# A Minibinder for the Sheet of a Cupin Domain

A tryptophan near the start of the target chain marks one end of a binding site made mostly of β-strands, rich in aromatic and aliphatic side chains. The target is a cupin type-2 domain-containing protein from an Acidobacteriota bacterium, and the binder is an 83-residue miniprotein. All structures here are models, and all effects on binding are calculated from them rather than measured.

Target: MDDWEVTVSYVDYPPGRVGTAHHHPGFVLAYVLEGSVVTKISGQGEEKTYATGQMFYEQPGATHEVSRNASQTQPARLLAMIFAKKGLPLTTQGPARGGV

Starting binder: MSEEEKEKLIEKYRKMMIKSLKKVLKNLKRIEKNGLEKSPLKIYITLKELKELIKIIEDMIENLEKIKKFKEPYTYRYPIKNQ

Modelled complex:
């Protein structure tokens, strides 16, 4: 397969931030640059907290069910590396249907 | 925002992205050196995939260091040529 693309973006979590559920057709590797985040990814076990210097993975088609800053007082920042076939949406709101 | 201000902001984020990717690269290389089986990533990726990720990130860093026209301050897109 020859038309893959990596999109690298910063994702900022102000203190107390709670995100909404979403999913990716491709997969995501995320690196915590600052602070800590709480995540829950469908099919990947229970809710987990990731601190600065840690990475987590989102399987293709998985739903990022919980996405929040672990702190009420400190900001958090991720570097998200989204791997997707060119032309597909990077992020789709809501839970995945038919997943992989 | 003036043209000069846009150029300074873009350059600031290009440099930030390079530094951030270097942190990721260092972490992935440490995992490779210490053994993937000792990392939580072993559940999600194979050793072959880890080596491919390392190469992709190295290529992205090289590209960012060469380009003079980084178009967006918060997002970097890189086409993968080998699969």
């Amino acid at each position: 397969m020859d038309d893959w693309e990596v999109t690298v973006s910063y994702v900022d979590y102000p203190p107390g931030r709670v995100g909404t559920a979403h999913h990716h057709p491709g997969f995501v590797l995320a690196y915590v640059l600052e602070g800590s985040v709480v995540t829950k990814i469908s099919g990947q076990g229970e809710e987990k907290t990731y601190a600065t210097g840690q990475m987590f993975y989102e399987q293709p088609g998985a739903t990022h069910e919980v996405s929040r800053n672990a702190s009420q007082t400190q900001p958090a920042r991720l570097l998200a590396m989204i791997f997707a076939k060119k032309g597909l949406p990077l992020t789709t709101q809501g839970p995945a249907r038919g997943g992989v | 925002m003036s043209e000069e201000e846009k150029e300074k902001l873009i350059e600031k984020y290009r440099k930030m992205m390079i530094k951030s990717l270097k942190k990721v690269l260092k972490n992935l290389k440490r995992i490779e050196k210490n053994g993937l089986e000792k990392s939580p990533l072993k559940i999600y990726i194979t050793l072959k995939e880890l080596k491919e990720l390392i190469k992709i990130i190295e290529d992205m860093i090289e590209n960012l260091e060469k380009i003079k026209k980084f178009k967006e301050p918060y997002t970097y897109r890189y086409p993968i040529k080998n699969q």

The binder's helix 1 lies across target Tyr10, Tyr31 and Met55, helix 2 reaches target Tyr57, and helix 3 meets target Phe83. A binder strand pairs with the target's backbone from the tryptophan, Trp4, to Val8. Each step edits the best design so far and is compared with it.

## Helix 1 and the paired strand

Step 1, Ser20Asn, is predicted to be beneficial. In helix 1, asparagine keeps serine's hydrogen bond to target Tyr10 and its contact with Leu33, but packs on neither the Tyr10 ring nor Leu79. The backbones of binder Met16 and Met17 also lose their hydrogen bonds to Tyr10, so the contacts do not explain the gain. Asn20 is carried forward.

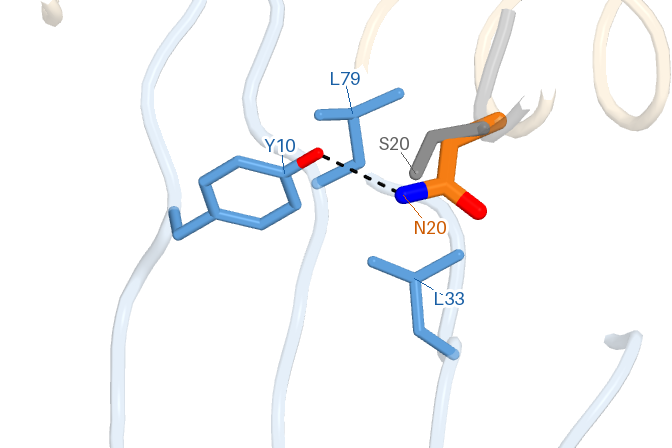
Ser20Asn beside target Tyr10, Leu33 and Leu79, with the old side chain gray, the new one orange and target residues blue. Here and below, any dashes link polar atoms that lie close in one sampled model; the description keeps to bonds found in a majority of the models.

Step 2, Lys23Ile/Val24Glu/Asn82Asp, is strongly disfavored by the calculation, which finds no reliable binding arrangement. Binder Lys23 and Val24 previously lay against target Tyr31, with Val24 also touching Met81, while loop residue Asn82 only grazed the target. Burying a carboxylate at 24 could be costly, but that edit is not tested alone.

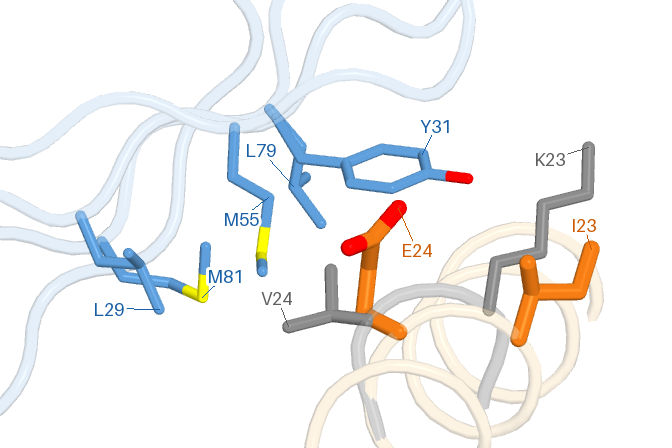
Val24Glu and Lys23Ile, laid onto the earlier pose, near target Tyr31, Met55 and Met81.

In step 3, Lys23Ile alone is computed to be highly unfavorable. Isoleucine still touches target Tyr31, but binder Asn27 loses its hydrogen bond to the backbone of target Gly53. A long, flexible lysine may fit along the ring better than a β-branched side chain does.

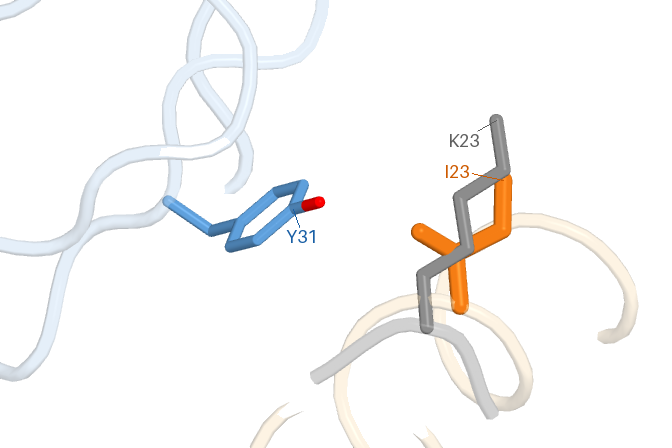
Lys23Ile against target Tyr31.

Step 4, Thr75Pro/Arg77Val, is expected to reduce affinity sharply, and the binder has no dependable placement. Both binder residues contacted target Glu5, Arg77 through a salt bridge, although it also sat near the like charge of target Lys86. Valine cannot form that bridge, and proline may distort the entry to the strand.

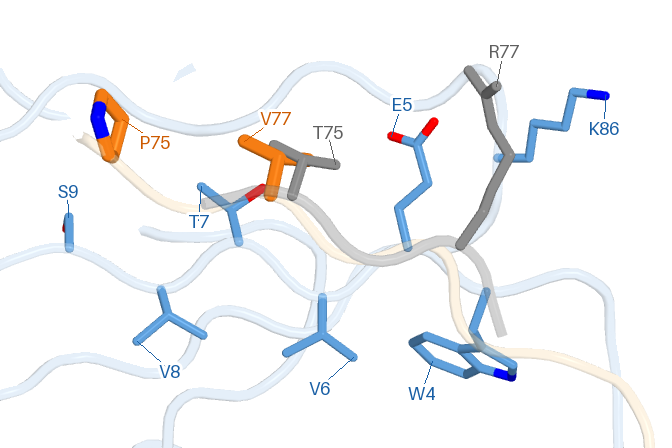
Arg77Val and Thr75Pro, laid onto the earlier pose, along target Trp4 to Ser9 and near Lys86.

## Helix 2 and the surrounding contacts

The predicted effect of step 5, Asn20Arg/Tyr44Gly/Tyr78Arg, is negative. Arg20 still hydrogen-bonds to target Tyr10 but approaches the target's own positively charged Arg77. In helix 2, glycine trades the tyrosine's packing on target Gln44, Tyr57 and Gln59 for a backbone hydrogen bond to Tyr57. Binder position 78 loses its backbone pairing with target Trp4. Any of these could contribute.

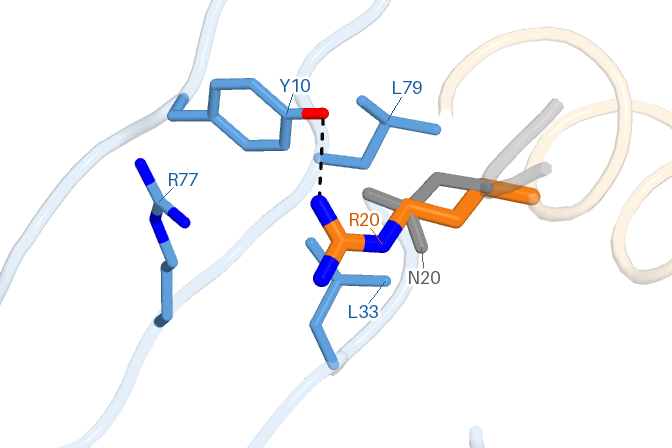
Asn20Arg among target Tyr10, Leu33, Arg77 and Leu79.

Step 6, Asn27Leu/Pro40Glu/Phe70Arg, is favored by the calculation. Leu27 gives up the hydrogen bond to target Gly53 but stays against Tyr31 and Met55, a greasy patch suited to leucine. Where proline made no lasting contact, Glu40 in helix 2 forms a salt bridge with target Lys48 and both hydrogen-bonds to and rests on Tyr50. Binder loop position 70 has no stable target contact before or after. All three edits are kept.

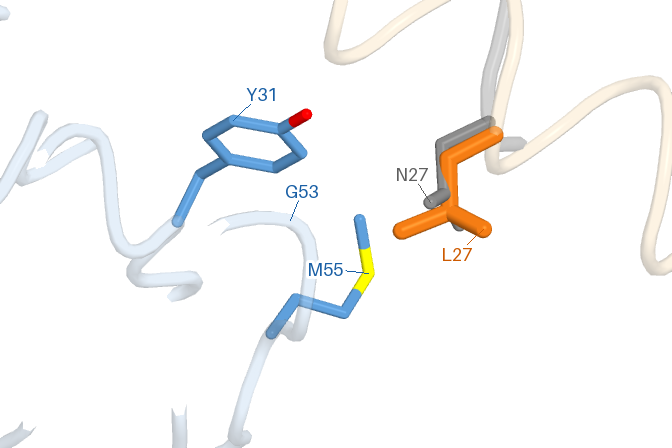
Asn27Leu near target Tyr31, Gly53 and Met55.

Step 7, Ile45Leu/Tyr76Phe, is predicted to be strongly deleterious. Leu45, in the loop after helix 2, still touches target Tyr57, and Phe76 preserves both packing and backbone pairing with target Val8. Elsewhere, binder Leu53 leaves target Phe27 and binder Ile56 leaves target Met1. These modest changes hardly account for so large a penalty.

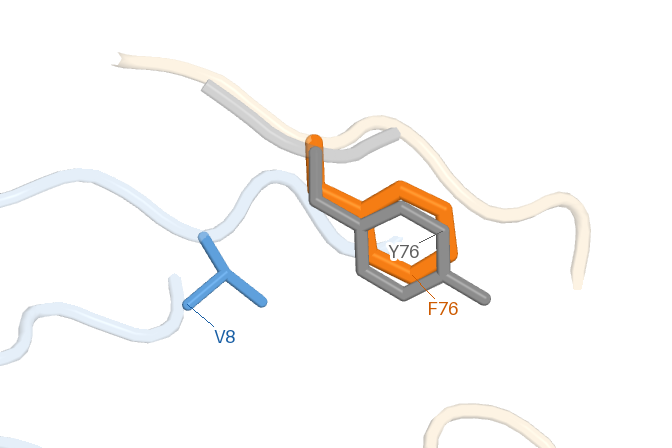
Tyr76Phe beside target Val8.

For step 8, Leu28Lys, the predicted effect is strongly negative, and no credible complex emerges. The helix 1 leucine sat against target Leu29 and Met55. Lysine probably pays heavily for bringing a charge into this nonpolar patch.

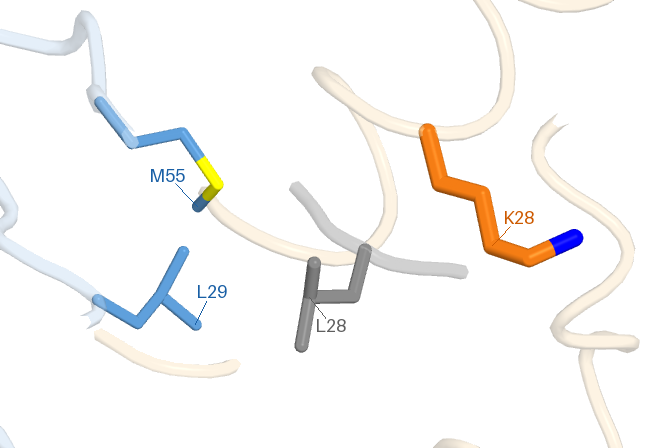
Leu28Lys, laid onto the earlier pose, facing target Leu29 and Met55.

Step 9, Glu40Pro, is computed to be very unfavorable. Restoring proline removes the salt bridge to target Lys48 and all contact with Tyr50. This single reversal supports a contribution from Glu40 in step 6, while leaving the value of Leu27 and Arg70 open.

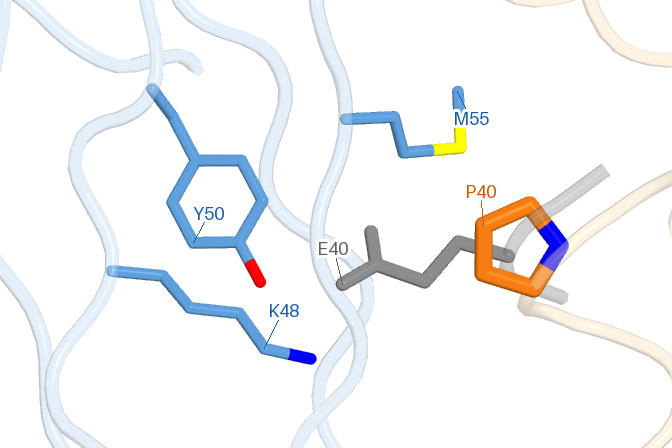
Glu40Pro near target Lys48, Tyr50 and Met55.

## Around the target's Tyr10 and first strand

Step 10, Leu21Tyr/Lys23Tyr, is expected to reduce affinity greatly, leaving the binder's position uncertain. The original helix 1 side chains touched target Leu79 and Tyr31, respectively. The new rings may crowd the helix against the sheet, though their effects cannot be separated.

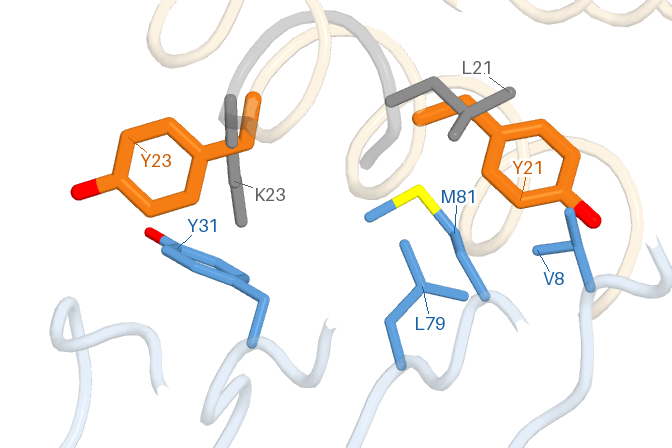
Leu21Tyr and Lys23Tyr near target Val8, Tyr31, Leu79 and Met81.

Step 11, Asn20Asp/Ile80Phe, is expected to enhance affinity. Asp20 retains the hydrogen bond to target Tyr10 and contact with Leu33, and now packs against Tyr10 too; the backbone of binder Met16 regains its bond to that tyrosine. On the strand, Phe80 keeps the backbone pairing with target Trp4 and packs on Trp4, Val6 and Phe83, exchanging Met1 for Glu5. A carboxylate is a good acceptor for a tyrosine hydroxyl, and a ring suits aromatic neighbors, so either edit may help. Both are carried forward.

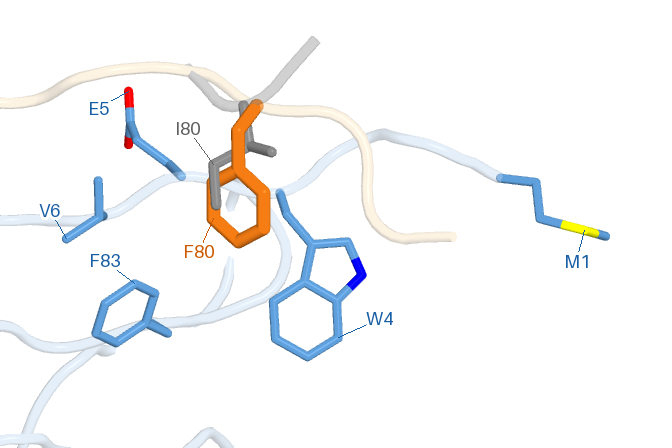
Ile80Phe among target Met1, Trp4, Glu5, Val6 and Phe83.

Step 12, Tyr76Asn/Lys81Arg, is heavily disfavored by the calculation. Asn76 stays paired with target Val8 but replaces ring packing with another hydrogen bond to its backbone. Binder loop position 81, formerly brushing target Asp2, now lies against Trp4 and Phe27. Meanwhile, binder Met16 and Met17 lose their backbone bonds to target Tyr10. The added contacts apparently fail to offset the losses.

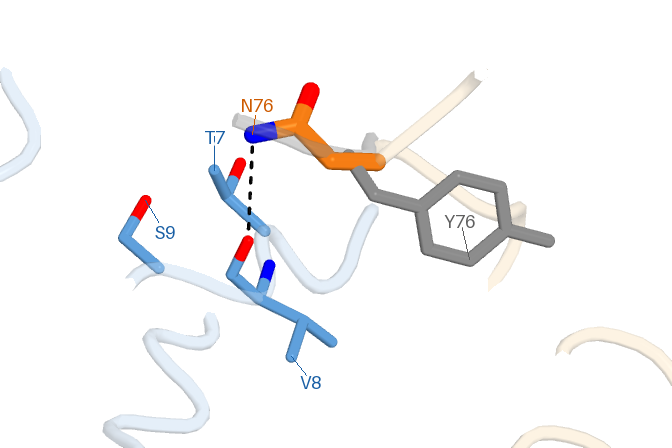
Tyr76Asn alongside target Thr7, Val8 and Ser9.

In step 13, Ile45Leu alone is predicted to be neutral and is not retained. Either isomer covers target Tyr57, although binder Leu41 loses contact with that ring. This points toward Tyr76Phe as the source of the penalty in step 7, with the caution that the surrounding design has changed.

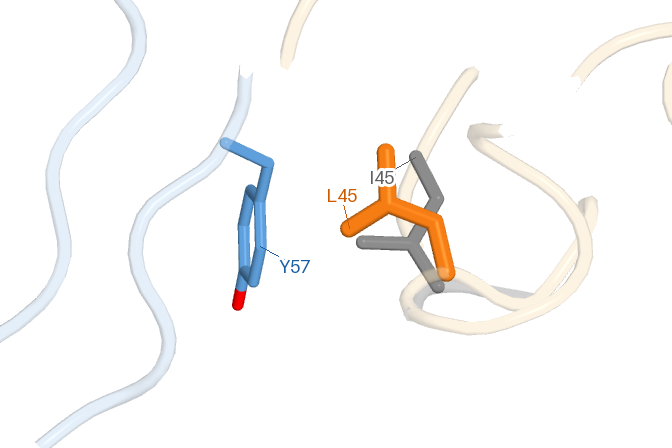
Ile45Leu against target Tyr57.

Step 14, Asp20Phe, has a large negative predicted effect and yields no trustworthy binding geometry. Phenylalanine cannot make aspartate's hydrogen bond to target Tyr10 and may be too bulky beside Leu33. Serine, asparagine and aspartate all offer a short polar group here.

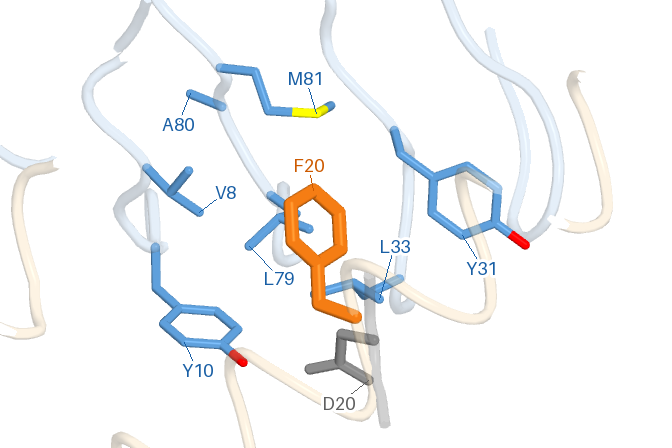
Asp20Phe, laid onto the earlier pose, near target Tyr10, Tyr31, Leu33 and Leu79.

Step 15, Met17Gln/Met60Leu/Tyr76Asp, is computed to be strongly unfavorable, and the binder shifts. Position 17 in helix 1 moves from target Tyr10 to Val8, hydrogen-bonding to its backbone. In helix 3, Leu60 only skims target Val6 and Val8, which methionine covered, and Asp76 loses both pairing and packing with Val8. Together, the edits appear to loosen the nonpolar cover over this strand.

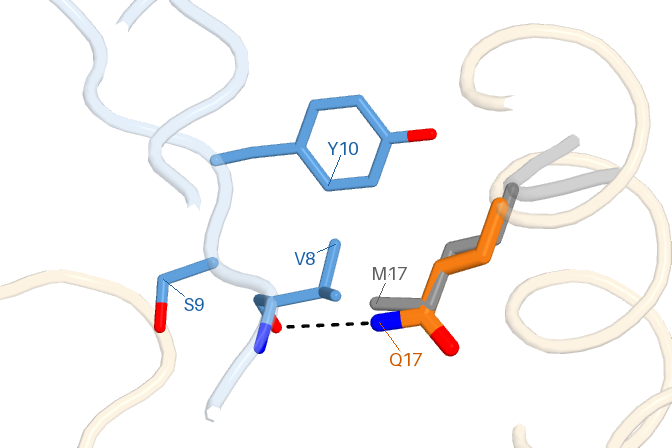
Met17Gln near target Val8, Ser9 and Tyr10.

## Across the helices and strand

Step 16, Glu40Lys/Met60Phe, is predicted to be highly deleterious. Lys40 loses glutamate's interactions with target Lys48 and Tyr50, as expected when a positive charge replaces the partner of a lysine. Phe60 still contacts target Val6 and Val8, but binder Tyr76 no longer packs on Val8. The charge reversal fits step 9, though crowding by the ring may also matter.

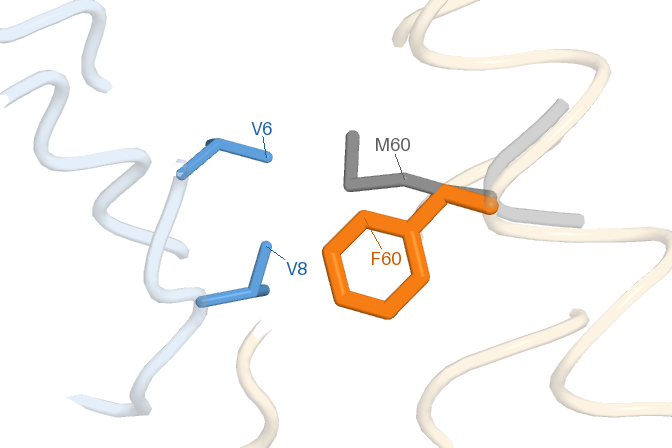
Met60Phe over target Val6 and Val8.

Step 17, Asp20Phe/Leu41Trp/Tyr44Leu, is expected to reduce affinity markedly, with no well-defined complex. Binder Leu41 and Tyr44 both rested on target Tyr57, and Asp20 bonded to target Tyr10. Since Asp20Phe is enough to disrupt the model by itself, little can be inferred about the helix 2 edits.

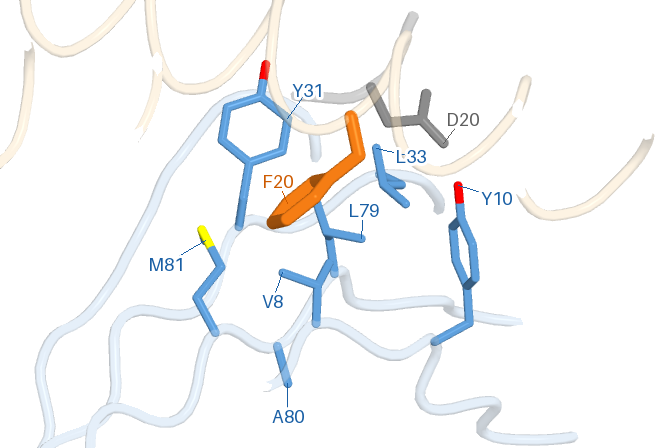
Asp20Phe, laid onto the earlier pose, among target Val8, Tyr10, Leu33 and Leu79.

Step 18, Arg77Pro, is strongly disfavored by the calculation. The binder loses its salt bridge to target Glu5 and its packing on Glu5 and Thr7, and settles differently. Its flanking Tyr76 and Tyr78 no longer pair with the backbones of target Val8 and Val6. Proline's constrained backbone probably distorts the strand, so the penalty need not reflect charge alone.

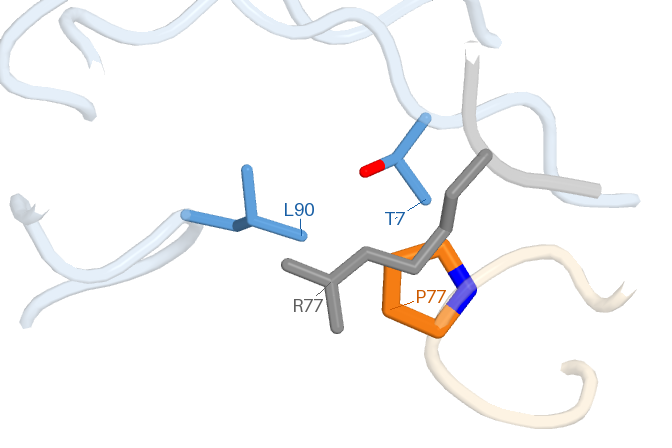
Arg77Pro near target Thr7 and Leu90, with the old binder laid onto the new pose.

Step 19, Leu21Ser, is predicted to be neutral and is not kept. Leucine packed on target Leu79, whereas serine only brushes Val8, Leu79 and Met81. Helix 3 may compensate, as binder Leu53 reaches target Leu29 and binder Ile57 reaches Met81 and Phe83.

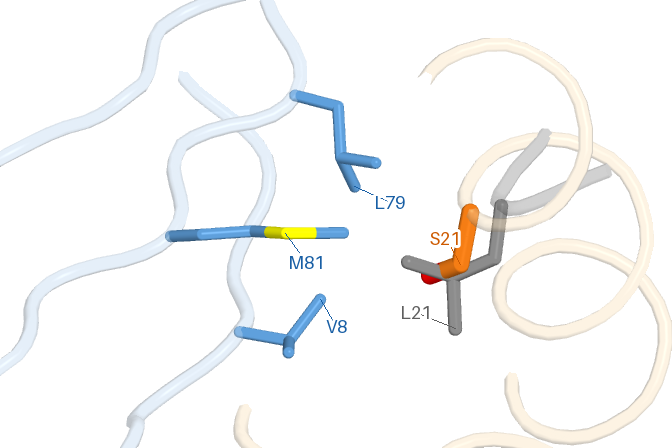
Leu21Ser near target Val8, Leu79 and Met81.

## What the site favors

The best design overall comes from step 11 and carries Ser20Asp/Asn27Leu/Pro40Glu/Phe70Arg/Ile80Phe. Its interface is modelled with confidence, and it is strongly favored over the starting binder by the calculation.

Final binder: MSEEEKEKLIEKYRKMMIKDLKKVLKLLKRIEKNGLEKSELKIYITLKELKELIKIIEDMIENLEKIKKRKEPYTYRYPFKNQ

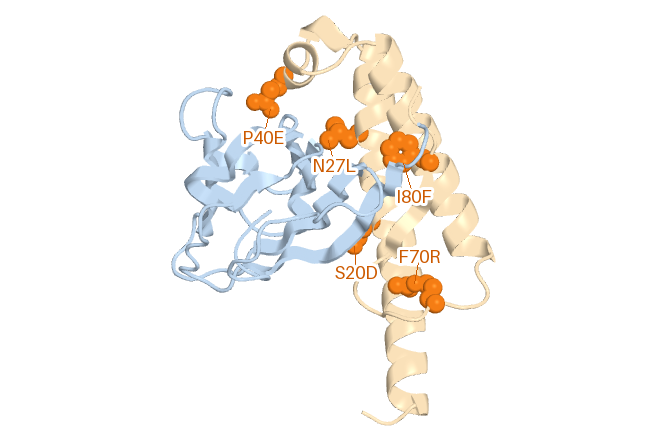
The final complex, with the target pale blue, the binder pale orange and side chains that differ from the start as orange spheres.

The predictions favor a binder strand paired with target Trp4, Val6 and Val8, with tyrosine at 76 and arginine at 77 facing target Glu5. Along the helices, they favor a short polar residue at 20 for target Tyr10, lysine at 23 against Tyr31, leucine at 28 over Leu29 and Met55, and glutamate at 40 for Lys48 and Tyr50. Binder Val24, Leu27, Tyr44, Met60 and Phe80 supply nonpolar packing, although their individual contributions are not isolated. Position 45 accepts leucine, and position 21 tolerates serine.

The changes to avoid, according to the calculation, are a bulky nonpolar ring at 20, isoleucine at 23, a positive charge at 28, loss of the acid at 40 and proline within the paired strand.